Engineer: Which surface of the target, a YopX protein domain-containing protein, does this 70-residue minibinder cover?

The target sequence is MNTAWRVWNGHEMYYRDDEQELSLEIGKDEWILWRNDPDGCRVALAKSFDGESVLMWGTGFFDAGVIYQADIIKGKRESTGHPGYDEVLGKVEFSKDTHGFYIEGMGAGPLYNIEPNFELLGDVYQNPELLEGVE

The starting binder is ERFLVEIPKPGAEDDAPVVPTAEGNALIVQVDTRDDTYIFFHALPVDVSDFDVTARIRDGRVHVDLRERQ

The predicted pose of the binder on its target:
């Protein structure tokens, strides 16, 4: 089971391991990110139905330093139609059709075959300008 | 050592199936209520993969006990 996740609430990014008090509740049609108080009280930090919040899963492609959905990647991949490399700049998405992670943008294609010396630039929620300023 | 975790789940029946799992530093709890199945992910400060984990429901709360194996 992939347990790496993070939540954007419209203003702040919360990572599973950054706070020991975080609890992610997932139901059939909704999810809620809670911060728990030792007394058993809790506060909702983000909700799937609040119109702002986004839950992102880790891709499982690194041993440490996790790549998540919505991350922005700069790198290259081997060309299929000619010798050399295609430049890659785009965001990581999950493809429902292939059940796999995909980079959408320049040099679009599967995440798994990008060259290993790629650069993680940021993510679309904290760094929306990165995709606008580079192309 | 030992962690006691309470997860509020209003409306969960005391006899609802509950399955706690410890994986790395994560406690993962599945609760099968009459209306829906819920999964909770809860981070702990240490690796708890080798802890004995048990859970029960009472009065709309899931009580999880993680005890380090001796």
């Amino acid at each position: 089971m992939n347990t790496a996740w993070r939540v954007w609430n419209g203003h702040e990014m919360y990572y599973r391991d950054d706070e020991q008090e975080l609890s992610l509740e997932i139901g059939k049609d909704e999810w809620i990110l809670w911060r728990n108080d030792p007394d058993g009280c809790r506060v909702a930090l983000a909700k799937s139905f609040d119109g702002e919040s986004v839950l992102m899963w880790g891709t499982g492609f690194f041993d440490a330093g996790v790549i998540y959905q919505a991350d922005i990647i700069k790198g290259k991949r081997e060309s299929t139609g000619h010798p050399g490399y295609d430049e890659v700049l785009g965001k990581v998405e999950f493809s429902k059709d292939t059940h796999g992670f995909y980079i959408e943008g320049m040099g679009a294609g599967p995440l798994y075959n990008i060259e290993p010396n790629f650069e993680l630039l940021g993510d679309v929620y904290q760094n929306p300008e990165l995709l606008e300023g580079v192309e | 050592e030992r962690f006691l975790v309470e997860i509020p789940k209003p409306g969960a029946e005391d006899d609802a199936p509950v399955v706690p799992t410890a994986e790395g530093n994560a406690l993962i709890v599945q609760v099968d209520t009459r209306d829906d199945t819920y999964i909770f992910f809860h981070a702990l400060p240490v690796d708890v993969s080798d802890f004995d984990v048990t859970a029960r429901i009472r009065d709309g709360r899931v009580h999880v006990d993680l005890r380090e194996r001796q």

Analyst: It covers an exposed strand edge and the loops nearby, with the binder's fourth strand pairing along that edge through backbone hydrogen bonds. All structures and binding outcomes here are computed, not measured.

Engineer: If the binder mutant p.His42Ile were built, would it bind better than the start?

Analyst: Probably not; it is predicted to fall short. Binder His42, on the fourth strand, grazes target Gln20, Leu22, Ser23 and Asn36. With isoleucine, no reliable complex emerges, perhaps because this largely polar patch suits a hydrogen-bonding side chain. The start remains the working design.

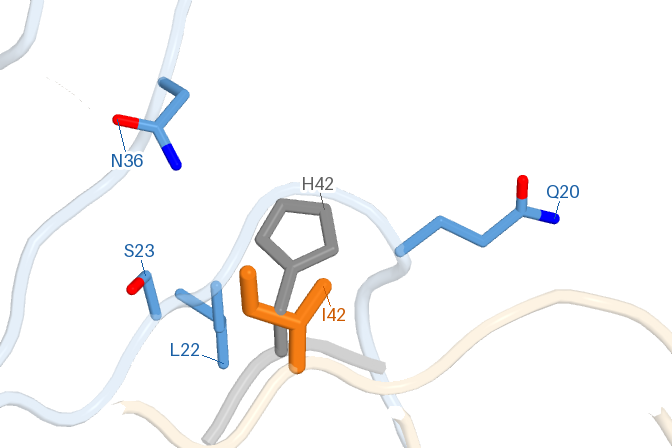
The p.His42Ile site, with the old side chain gray, the new one orange, and target Gln20, Leu22, Ser23 and Asn36 blue. The close-ups each come from a single predicted structure, whose polar contacts are dashed; the text counts only contacts that most of the models share.

Engineer: Does p.Tyr38Val favour binding or disfavour it?

Analyst: The prediction favours it. On the fourth strand, tyrosine lies against target Glu25 and Gly27, while valine keeps only Glu25. Binder His42 also gains hydrogen bonds to the backbone of target Gln20 and Leu22. A compact, strand-forming residue may seat the strand better. This mutant becomes the working design.

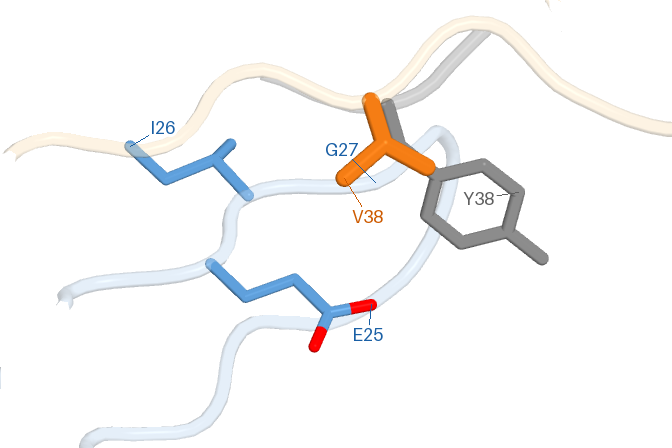
The p.Tyr38Val site beside target Glu25, Ile26 and Gly27.

Engineer: In brief, what does p.Asn25Asp do to binding?

Analyst: A large predicted improvement. The binder's loop asparagine hydrogen-bonds to target Arg16 and Asp17, whereas aspartate forms a salt bridge with Arg16. That attraction seems to outweigh the like charge of Asp17 and the loss of binder Phe41's contacts with target Thr3 and Leu24. The mutation is carried forward.

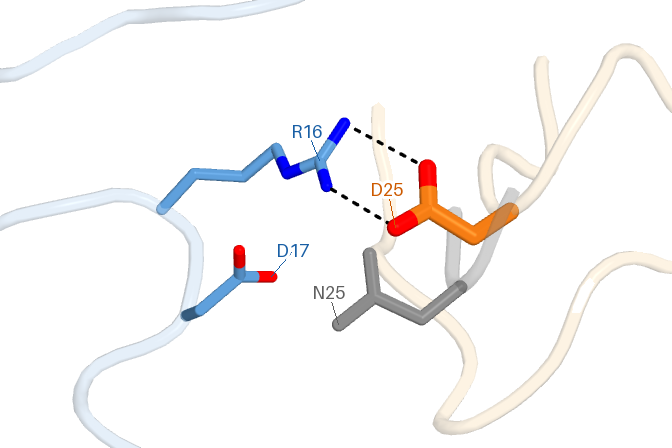
The p.Asn25Asp site beside target Arg16 and Asp17.

Engineer: Would p.Ile7Ala/p.Lys9Arg/p.Thr37Ser/p.Phe40Asp beat the working design?

Analyst: Probably not; it is expected to fall far short. Binder Lys9 makes a salt bridge with target Glu25 and binder Phe40 rests against that glutamate, while binder Ile7 and Thr37 are peripheral. The mutant has no dependable placement. Its new aspartate might repel Glu25, but no mutation can be blamed alone.

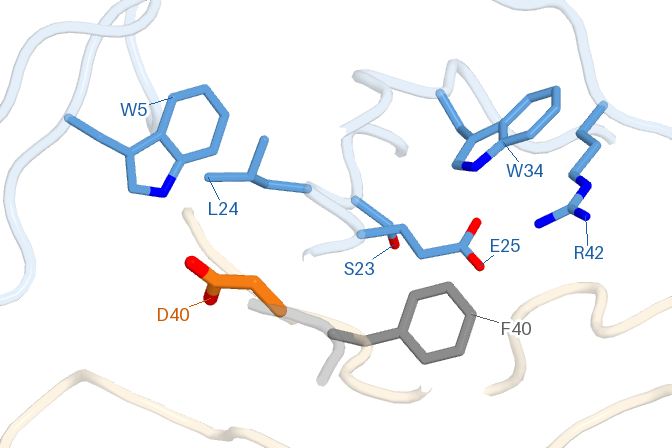
The p.Phe40Asp mutation overlaid on the earlier pose, with target Trp5, Ser23, Leu24, Glu25, Trp34 and Arg42.

Engineer: Does p.His42Tyr help binding or hinder it?

Analyst: It greatly hinders modelled binding. Binder His42 now hydrogen-bonds to target Ser23 and the backbone of Gln20 and Leu22. Tyrosine merely leans on Ser23, its larger ring apparently unable to reproduce those bonds. Histidine stays.

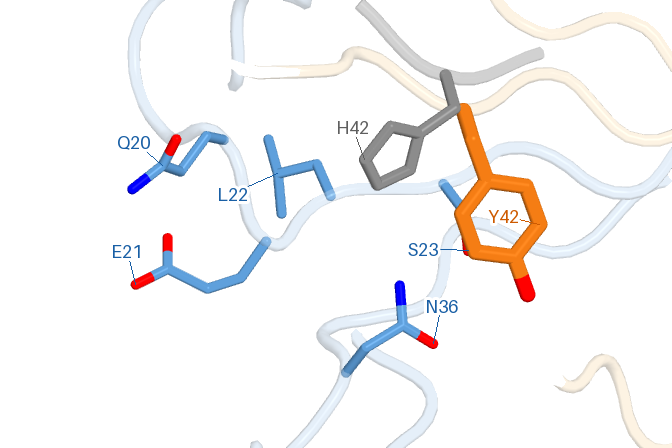
The p.His42Tyr site with target Gln20, Glu21, Leu22, Ser23 and Asn36.

Engineer: How would you sum up p.Ala43Asp?

Analyst: A steep predicted decline. Binder Ala43, on the fourth strand, sits against target Arg16. Aspartate might seem a natural partner, yet no convincing complex forms. It may lack room, or bring too much negative charge near target Asp17 and binder Asp25.

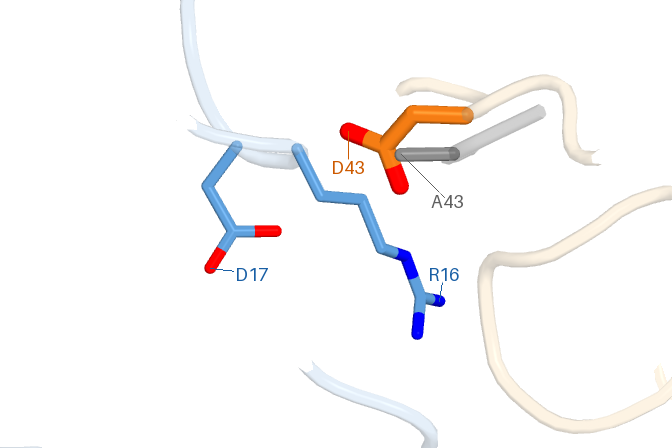
The p.Ala43Asp site beside target Arg16 and Asp17.

Engineer: If built, would p.Ile39Thr/p.Phe41Leu/p.His42Gln/p.Leu44Val outdo the working design?

Analyst: Most likely, yes; predicted binding improves. Binder Thr39 and Leu41 preserve the backbone pairing with target Ile26 and Leu24. Leu41 still touches target Ile26 and Trp57, and adds packing against Leu24. Binder Gln42 gives up histidine's bonds to the target backbone but holds target Ser23, and binder Val44, in a loop, just reaches target Gln20. The credit cannot be divided, and all four mutations join the working design.

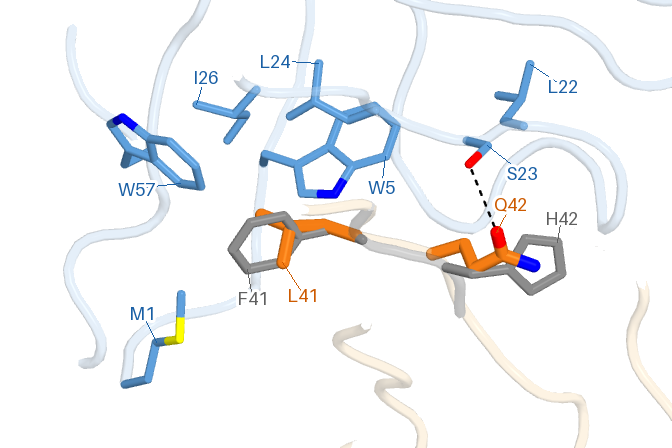
The p.Phe41Leu/p.His42Gln sites with target Met1, Trp5, Leu22, Ser23, Leu24, Ile26 and Trp57.

Engineer: Is p.Gln42Arg favourable or unfavourable?

Analyst: Strongly unfavourable, by prediction. Binder Gln42 both nestles against target Ser23 and hydrogen-bonds to it. Arginine trades that for a bond to the backbone of target Gln20, and binder Pro8 loses touch with target Gly40. Arginine is plausibly too long here, and glutamine stays.

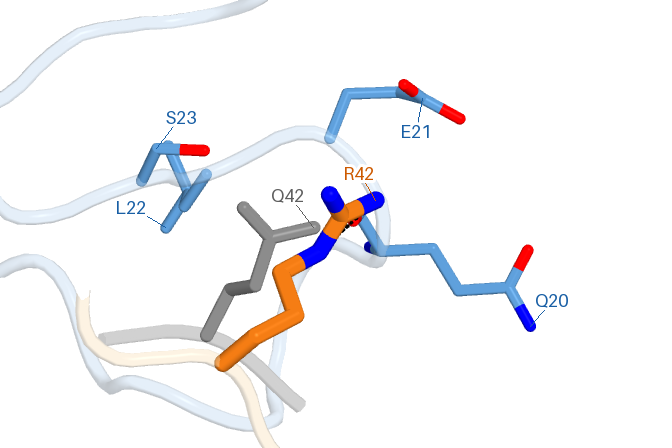
The p.Gln42Arg site with target Gln20, Glu21, Leu22 and Ser23.

Engineer: What is the short verdict on p.Val5Pro/p.Glu6Pro/p.Val38Tyr/p.Phe51Asp?

Analyst: A large computed decline. Binder Val38 now touches target Glu25 and Ile26, and binder Glu6 skims target Asn36, while binder Val5 and Phe51 make no lasting target contact. The mutant cannot be placed reliably. Besides the return of tyrosine, prolines in the first strand or a charge in the fifth could upset the fold.

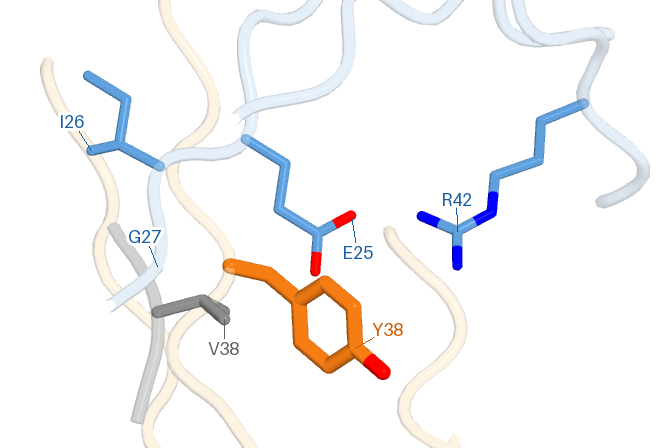
The p.Val38Tyr mutation overlaid on the earlier pose, with target Glu25, Ile26, Gly27 and Arg42.

Engineer: Would p.Ile28Gly bind better than the working design?

Analyst: Probably not; it is predicted to be far worse. Binder Ile28, on the third strand, covers target Met1 and Thr3. Glycine loses these contacts, the binder shifts, and its Ala43 leaves target Arg16. The isoleucine seems to brace the binder's orientation.

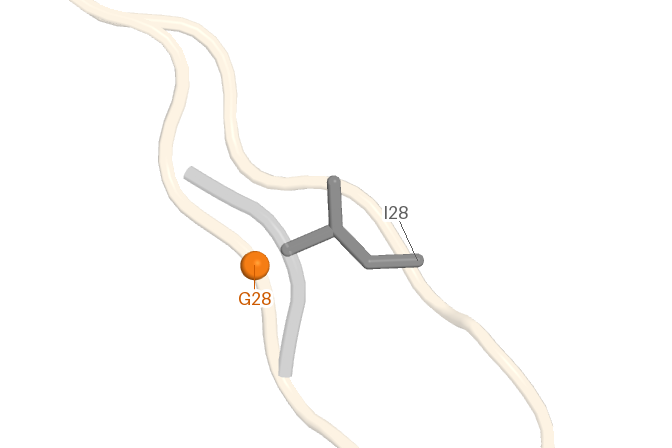
The p.Ile28Gly site, with the old binder overlaid on the new pose and no target residue near enough to draw.

Engineer: Does p.Leu41Phe favour binding or disfavour it?

Analyst: Neither, it seems; the predictions are about even. Both residues keep the backbone bond to target Leu24 and fit against target Leu24, Ile26 and Trp57, with phenylalanine also reaching target Met1. This hydrophobic patch appears to accept either, suggesting that leucine alone does not explain the earlier combined gain. Leucine stays.

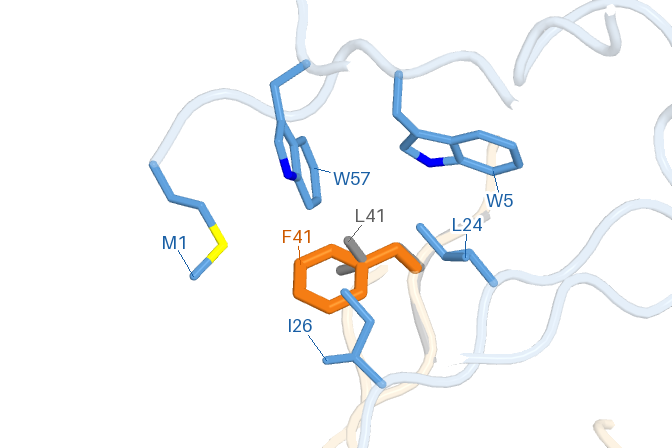
The p.Leu41Phe site with target Met1, Trp5, Leu24, Ile26 and Trp57.

Engineer: What follows from p.Pro8Tyr?

Analyst: Decline, as modelled. Binder Pro8, on the first strand, lies against target Asn36, Gly40 and Arg42, with a backbone hydrogen bond to that arginine. Tyrosine keeps these, touches target Cys41 and bonds to the backbone of target Asp37. However, binder Gln42 loses its hold on target Ser23, which may cost more than the additions supply.

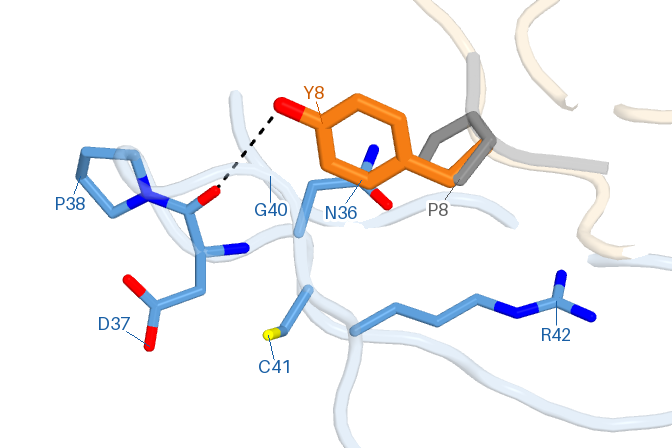
The p.Pro8Tyr site with target Asn36, Asp37, Pro38, Gly40, Cys41 and Arg42.

Engineer: Assuming p.Pro8Tyr/p.Glu23Asn/p.Asp25Asn/p.Gln42Tyr were built, would it come out ahead?

Analyst: Probably not; expected binding is much poorer. No trustworthy complex appears. Binder Glu23, on the second strand, only brushes target Met1, but the mutant also removes the salt bridge to target Arg16 and puts tyrosine at binder positions where it already fares badly. Several of these may contribute.

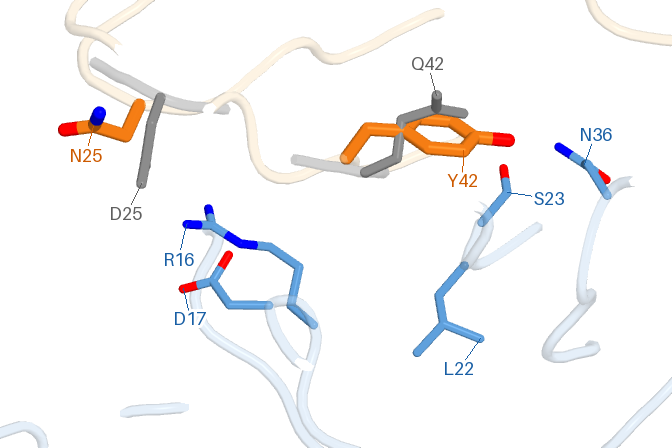
The p.Asp25Asn/p.Gln42Tyr mutations overlaid on the earlier pose, with target Arg16, Asp17, Leu22, Ser23 and Asn36.

Engineer: Does p.Val38Glu work for binding or against it?

Analyst: Heavily against, in the prediction. Binder Val38 rests on target Glu25 and Ile26, and glutamate leaves the binding mode unresolved. It probably sacrifices nonpolar packing while setting one negative charge beside another.

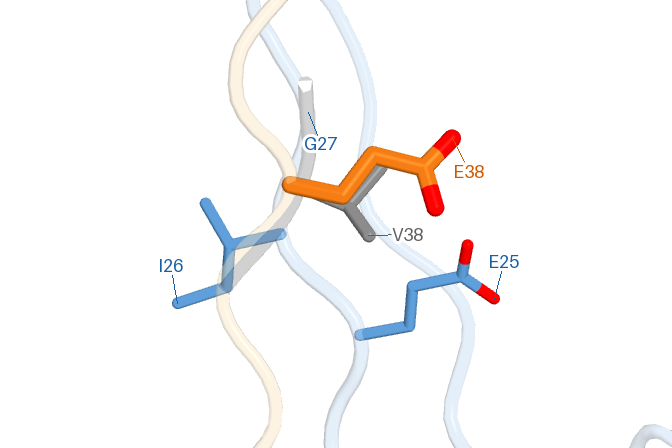
The p.Val38Glu mutation overlaid on the earlier pose, with target Glu25, Ile26 and Gly27.

Engineer: Briefly, what is the consequence of p.Pro8Gly?

Analyst: A sharp predicted decline. Glycine has no ring to lay against target Asn36, Gly40 and Arg42, and the mutant finds no credible placement. Since tyrosine also falls short, proline's compact shape and rigidity may both matter.

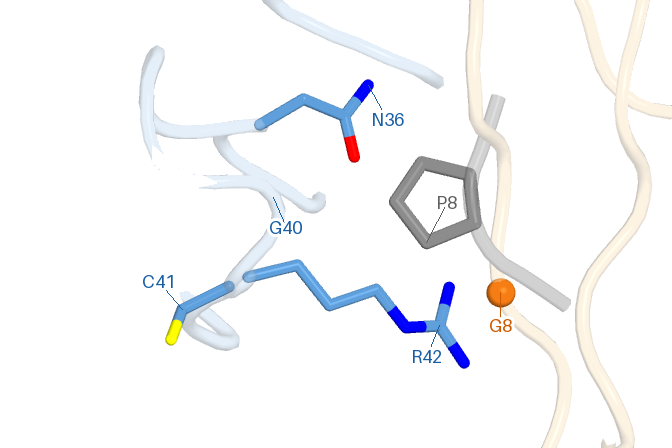
The p.Pro8Gly site with target Asn36, Gly40, Cys41 and Arg42.

Engineer: Would p.Pro10Trp/p.Glu23Ile/p.Thr37Tyr/p.Val44Thr beat the working design?

Analyst: Probably not; it is computed to trail badly. Binder Pro10, in a loop, leans on target Arg42, while binder Glu23, Thr37 and Val44 hardly meet the target. The mutant yields no reliable structure. Bulky rings might crowd the interface, but the contacts do not settle the cause.

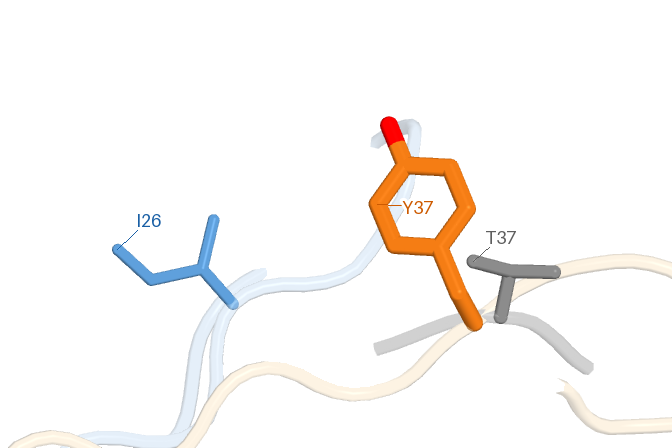
The p.Thr37Tyr mutation overlaid on the earlier pose, beside target Ile26.

Engineer: Which design ranks best overall?

Analyst: The one carrying p.Asn25Asp/p.Tyr38Val/p.Ile39Thr/p.Phe41Leu/p.His42Gln/p.Leu44Val. Its interface is modelled with confidence, and its predicted binding is far better than the start's.

Its sequence is ERFLVEIPKPGAEDDAPVVPTAEGDALIVQVDTRDDTVTFLQAVPVDVSDFDVTARIRDGRVHVDLRERQ

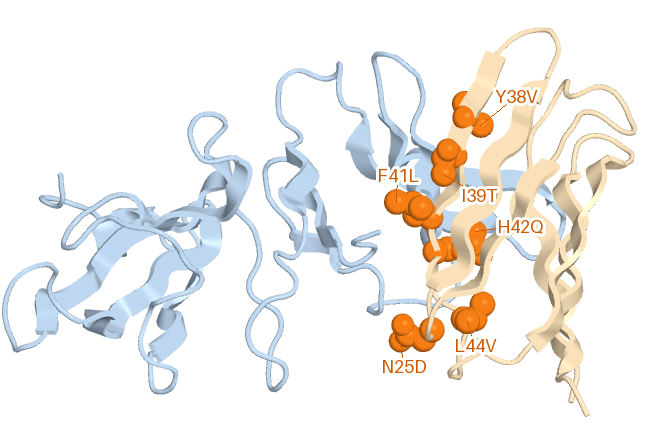
The whole final complex, with the target pale blue, the binder pale orange and side chains that differ from the start as orange spheres.

Engineer: What does this target want from a binder?

Analyst: The predictions favour a strand whose positions 39 and 41 pair with the backbone of target Ile26 and Leu24. Along that binder strand, they prefer compact valine at 38, leucine or phenylalanine at 41 for the hydrophobic patch, a medium-sized polar residue at 42 for target Ser23, and small alanine at 43. Around it, they favour binder Asp25 opposite target Arg16, binder Ile28 over target Met1 and Thr3, and binder Pro8 against target Asn36, Gly40 and Arg42. Binder Lys9 and Phe40 meet target Glu25, though neither is varied alone.

In the binder, they argue against acids at 38 or 43, tyrosine at 8 or 38, glycine at 8 or 28, and isoleucine, tyrosine or arginine at 42.